Side-chain swaps in a minibinder against a PA2169 family protein

The target is a PA2169 family four-helix-bundle protein from an Acidimicrobiia bacterium.

Target sequence: MKTRDPSTIALRDLITICEDAAAGLRAAAGRVHNADIREALARQAHCRVSCAEELRLLVEARGDTSPPGGTAVGTAHRGWMDVRAAFEADDPAIVVECLRGEQSALERFEGALAYVDEEAGAVILRALDGMRAFRESLLAMEAVALHAHRQEVRREELVEAHARDLHEEHRPG

Starting binder sequence: MKKKKIKVIKAEKVPFPNSSDDIEVLKLTLEDGTVAYAVVDEDGGGSSSGVSEDDLKDKVVEVEISPNGGEAYLYDVLED

Every judgement of binding comes from a predicted interface, so structures and outcomes alike are computed, not measured.

Step 1. If I23Y is engineered into this binder, the target is predicted to find it a far tighter partner. Ile23, on binder strand 2, only grazes the target's Val144, whereas Tyr23 rests against it, probably because the ring reaches farther and offers a broader nonpolar face. Elsewhere, the binder's Gly70 backbone gains a hydrogen bond to target Glu142, and its Glu71 loses a salt bridge to target Arg135. This design becomes the baseline.

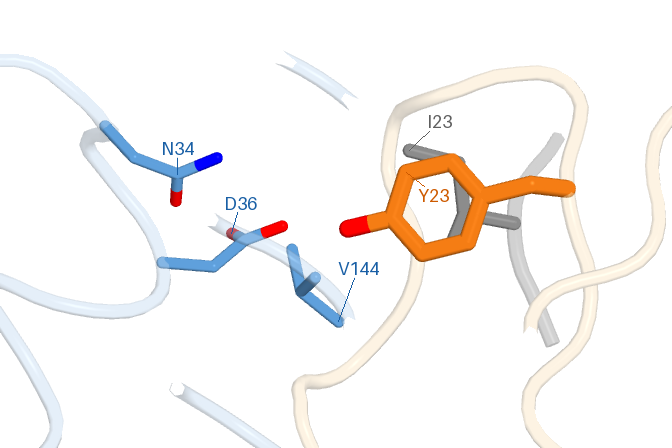
I23Y beside target Asn34, Asp36 and Val144, with the old side chain gray, the new one orange and target residues blue. Only one of the repeated predictions is pictured each time, with dashes for its possible hydrogen bonds; some don't hold up in repeat predictions, and the text doesn't count them.

Step 2. Summary for F16T, Y37R, D41T and S66R: a predicted setback. In a binder loop, Thr16 gives up the packing of Phe16 against target Met141. On strand 3, Thr41 loses the hydrogen bonds of Asp41 to target His147 and Gln151. The new arginines pair with target Glu136 and Glu142, but Arg66 also approaches the like-charged target Arg150. The binder shifts, and the new salt bridges apparently fail to repay these costs. The baseline stays.

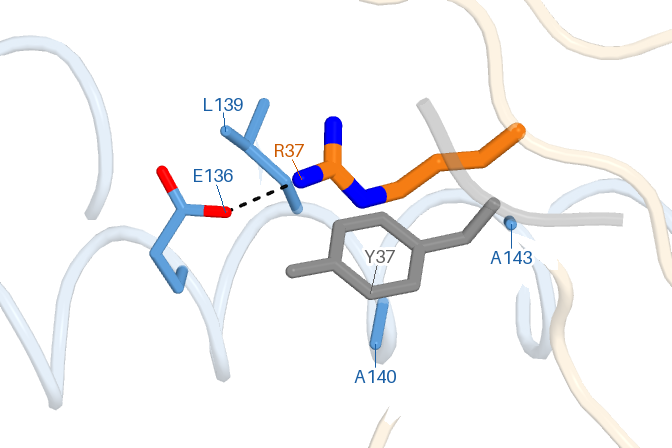
Y37R with target Glu136, Leu139, Ala140 and Ala143.

Step 3. It is K27E whose consequences come next: predicted binding worsens sharply. Lys27, on binder strand 2, forms a salt bridge with target Glu136, while the variant has no reliable bound arrangement. Repulsion between two neighbouring carboxylates is the likely cause. The baseline keeps Lys27.

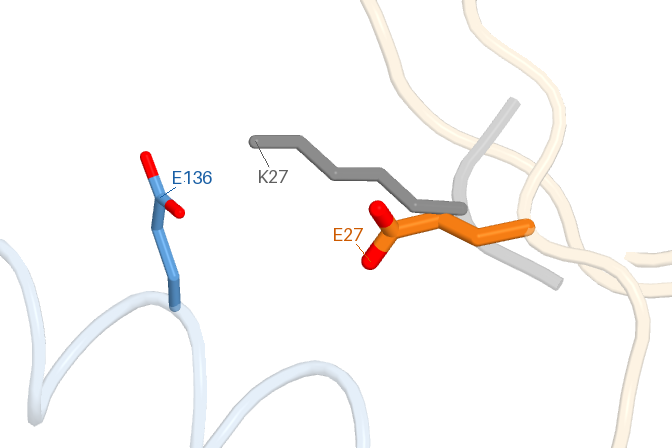
K27E near target Glu136, with the variant laid onto the baseline pose.

Step 4. The verdict on S19R, S20L, V25K and Y37I is greatly reduced predicted binding. In the baseline, the two loop serines skim target Asp36, while strand residues Val25 and Tyr37 face the target's nonpolar stretch of Leu139, Ala140 and Val144. The variant cannot be placed with confidence. Bringing a charge to that stretch while removing a ring may be costly, though no swap is isolated. All are dropped.

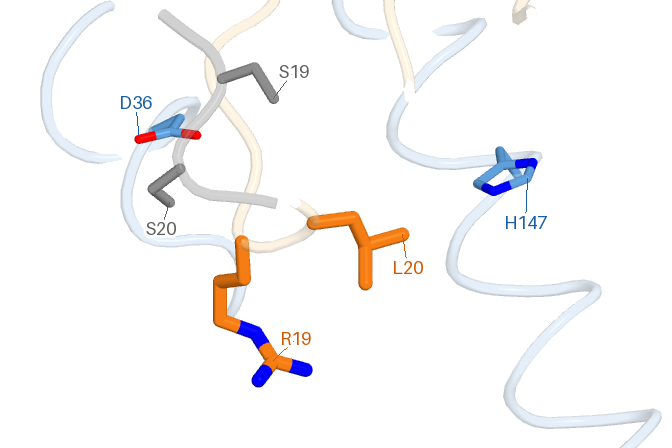
S19R and S20L laid onto the baseline pose, with target Asp36 and His147.

Step 5. If G45N, N68H, G70K and E71A enter the binder's loops, the target is expected to find it an essentially unchanged partner. Asn45 makes only glancing contact, and His68 meets target Val96 as Asn68 does. Lys70 trades a backbone hydrogen bond to target Glu142 for packing against Leu139, and Ala71 forfeits a salt bridge to target Arg150. The bridge from binder Lys27 to target Glu136 also disappears, suggesting that it is dispensable. The baseline is retained.

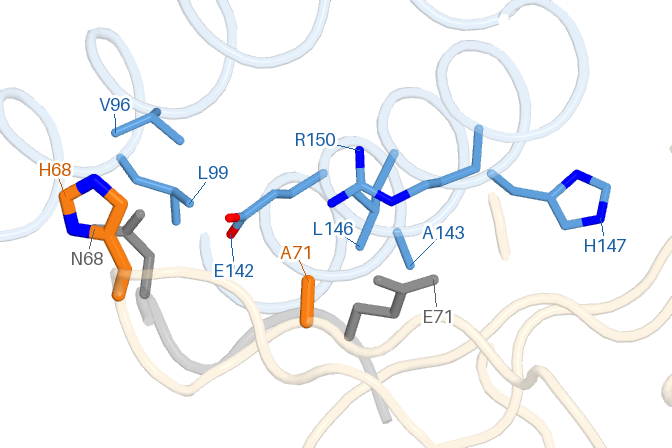
E71A and N68H among target Val96, Glu142, Ala143 and Arg150.

Step 6. Summary for N68D: a large predicted setback. The binder's loop residue Asn68 lies against target Val96, and with Asp68 no dependable complex emerges. Since the side chains are nearly equal in size, charge is the probable culprit: a carboxylate would sit beside nonpolar Val96 and near the target's acidic Glu142. The swap is discarded.

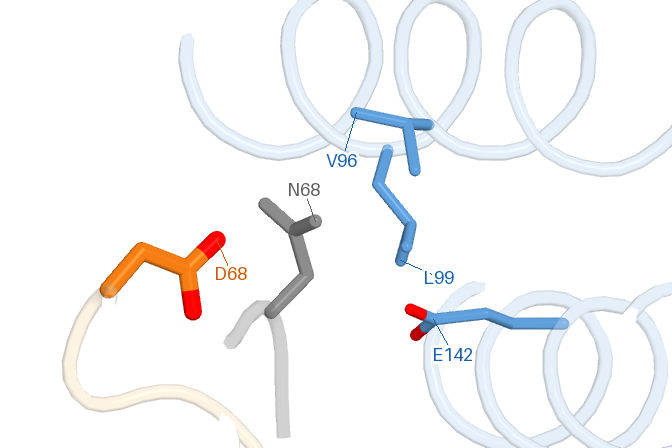
N68D laid onto the baseline pose, with target Val96, Leu99 and Glu142.

Step 7. Here it is P17D, V25T, Y37F and V39I that are examined: modelled binding worsens greatly. In the baseline, loop residue Pro17 leans on target Asp36, and Val39 on strand 3 fits against target Ala143, Val144 and His147. The variant's placement is too uncertain to read contacts from. Asp17 might repel Asp36, but the subtler strand swaps could also disturb the fit. None is kept.

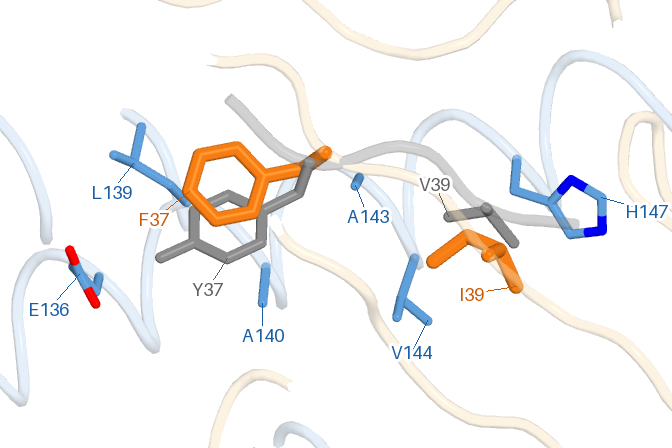
V39I and Y37F with target Glu136, Leu139, Ala143, Val144 and His147.

Step 8. The verdict on E71A alone is roughly unchanged predicted binding. The binder's loop residue Glu71 touches target Ala143 and Leu146 and pairs with Arg150, whereas Ala71 settles against target Glu142 and Ala143. Binder Glu64 takes over the salt bridge and binder Tyr73 covers Leu146, which may explain the tolerance. The baseline keeps Glu71.

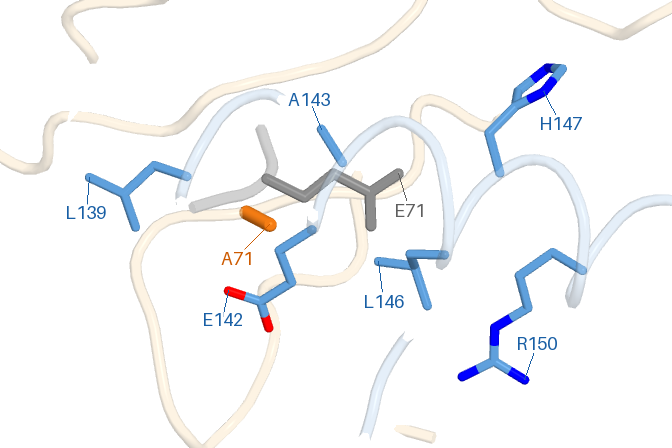
E71A with target Glu142, Ala143, Leu146 and Arg150.

Step 9. If S19K is built into the binder, the target is predicted to find it a looser partner. Loop residue Ser19 brushes target Asp36, and Lys19 brushes both Asp36 and Glu39 without forming a salt bridge. Nearby opposite charges thus seem insufficient for a gain. The binder's Gly70 loses its hydrogen bond, but that also happens in neutral steps, so the contacts leave the decline unexplained. Ser19 stays.

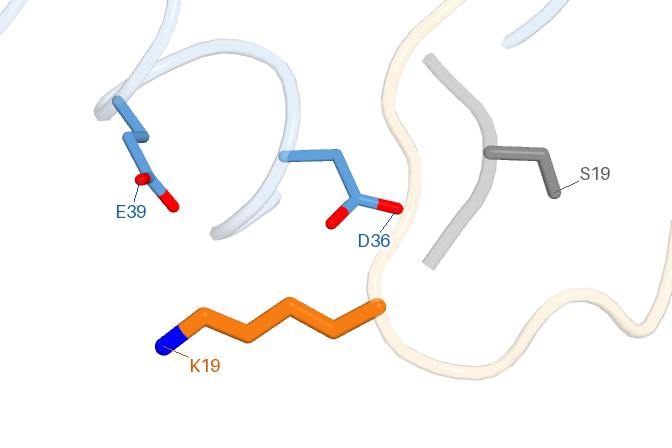
S19K near target Asp36 and Glu39, with the old binder laid onto the new pose.

Step 10. Summary for F16Q, P17V, Y23L and G69Y: a major computed setback. Binder Gln16 holds no lasting contact, leaving target Met141 to Val17, and Leu23 retains only a light touch on target Val144. Loop residue Tyr69 reaches target Leu99, and the binder moves. Losing the rings at positions 16 and 23 plausibly outweighs the new packing. The baseline stands.

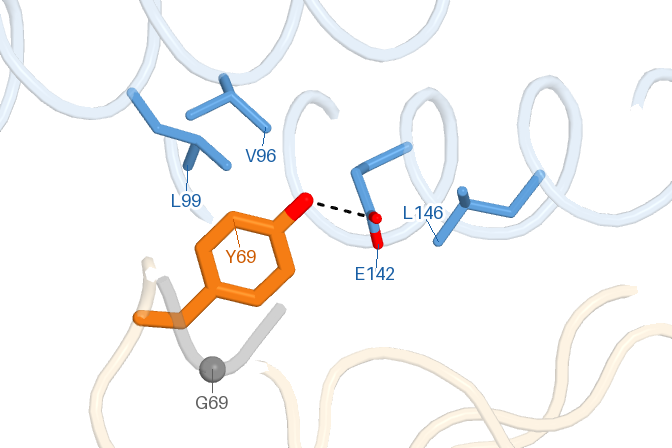
G69Y with target Val96, Leu99, Glu142 and Leu146, the old binder laid onto the new pose.

Step 11. It is S20K, S66V, N68W and G69Y whose effects follow: predicted binding falls steeply. These loop swaps yield no trustworthy complex. Valine cannot reproduce the side-chain hydrogen bond from binder Ser66 to target Glu142, and two large rings may crowd the loop near target Val96, though both explanations are conjecture. The set is rejected.

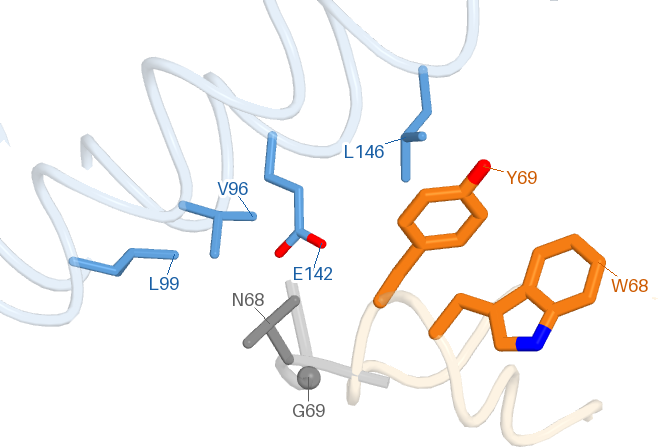
G69Y and N68W laid onto the baseline pose, with target Val96, Leu99, Glu142 and Leu146.

Step 12. The verdict on F16N, P17L, S19N and N68S is much weaker modelled binding. In the binder's loops, Asn16 and Asn19 make no stable contact, while Leu17 covers target Met141 and Val144. Ser68 leaves target Val96 and hydrogen-bonds to Glu142. As in step 10, a nonpolar neighbour appears unable to stand in for Phe16, although the other swaps may share the blame. The baseline is unchanged.

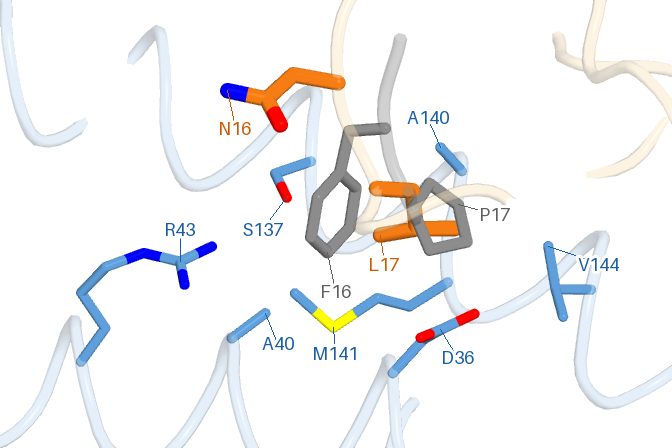
P17L and F16N with target Asp36, Ala140, Met141 and Val144.

Step 13. If the binder receives S19M, Y23W, N68V and E71W, the target is expected to find it a far looser partner. Binder Met19 gains contacts with target Ala35 and Asp36, and Trp23 still meets target Val144. However, Val68 loses touch with target Val96, and Trp71 replaces the salt bridge to target Arg150 with packing. The contacts do not clearly account for so large a drop, and the swaps are abandoned.

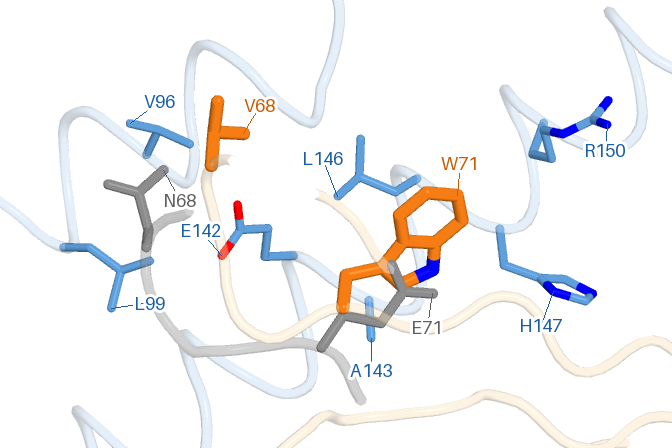
E71W and N68V with target Val96, Ala143, Leu146 and Arg150.

Step 14. Summary for F16K, S20M, Y37L and S66R: a severe predicted setback. No convincing bound structure results. The swaps remove binder Phe16 from target Met141, Tyr37 from target Leu139 and Ala140, and Ser66 from target Glu142. Step 2 alters the same three positions, suggesting that at least one of them matters. The baseline remains.

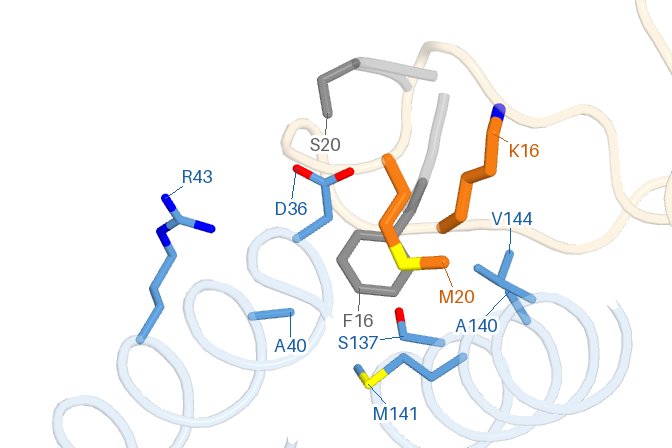
F16K and S20M laid onto the baseline pose, with target Asp36, Ala140, Met141 and Val144.

Step 15. It is K27R, V35E, G70N and E71A that are considered here: predicted binding improves. On the binder's strands, Arg27 only grazes target Glu136, without the lysine's salt bridge, and Glu35, like Val35, has no persistent target contact. Glu136 instead gains packing from binder Val14 and a hydrogen bond from binder Tyr37. In the loop, Asn70 lies against target Leu139, and Ala71 against target Glu142 and Ala143. E71A alone is neutral, and step 5 shows similar rearrangements without benefit, so the source of the gain is unclear. All four swaps are carried forward.

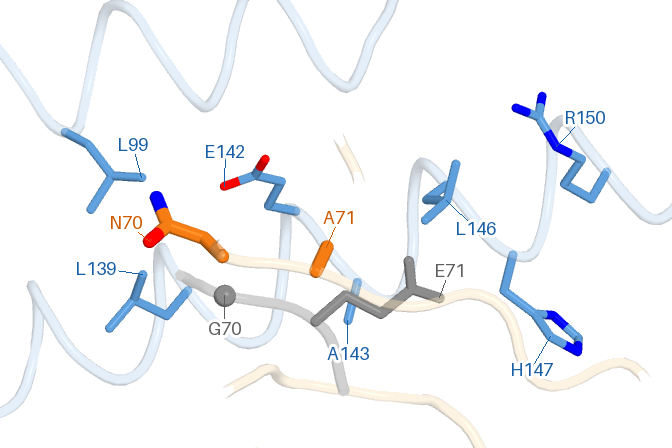
E71A and G70N with target Leu139, Glu142, Ala143 and Arg150.

The best design combines I23Y, K27R, V35E, G70N and E71A. Its interface is confidently modelled, and it is predicted to bind far better than the start.

Final binder sequence: MKKKKIKVIKAEKVPFPNSSDDYEVLRLTLEDGTEAYAVVDEDGGGSSSGVSEDDLKDKVVEVEISPNGNAAYLYDVLED

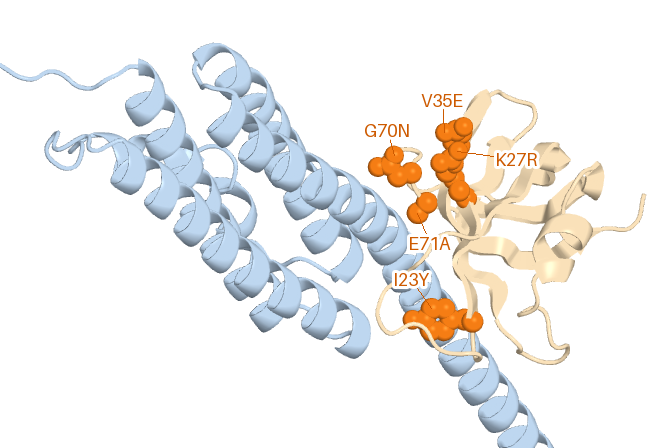
The whole final complex, with the target pale blue, the binder pale orange and side chains that differ from the start as orange spheres.

The predictions favor a binder that covers the target's nonpolar helical stretch of Leu139, Ala140, Met141, Ala143 and Val144. Aromatic side chains at binder positions 16, 23 and 37 do this, supported by valines at 25 and 39. Tyrosine at 23 is the only gain traced to a single swap, while the case for the others rests on contacts and grouped swaps.

Around that patch, the favored design supplies polar partners. Binder Tyr23, Tyr37, Asp41, Asn68 and Tyr73 hydrogen-bond to target Asp36, Glu136, His147, Glu142 and Gln151, respectively, and binder Glu64 pairs with target Arg150. Alanine suffices at binder position 71, and position 27 accommodates lysine or arginine without requiring a salt bridge.

The clearest things to avoid in the binder are acidic side chains at 27 and 68 and, less severely, lysine at 19, each of which weakens predicted binding on its own. With less certainty, the predictions also disfavor polar residues at 16, loss of the tyrosine at 37, and bulky rings in the loop from 68 to 71.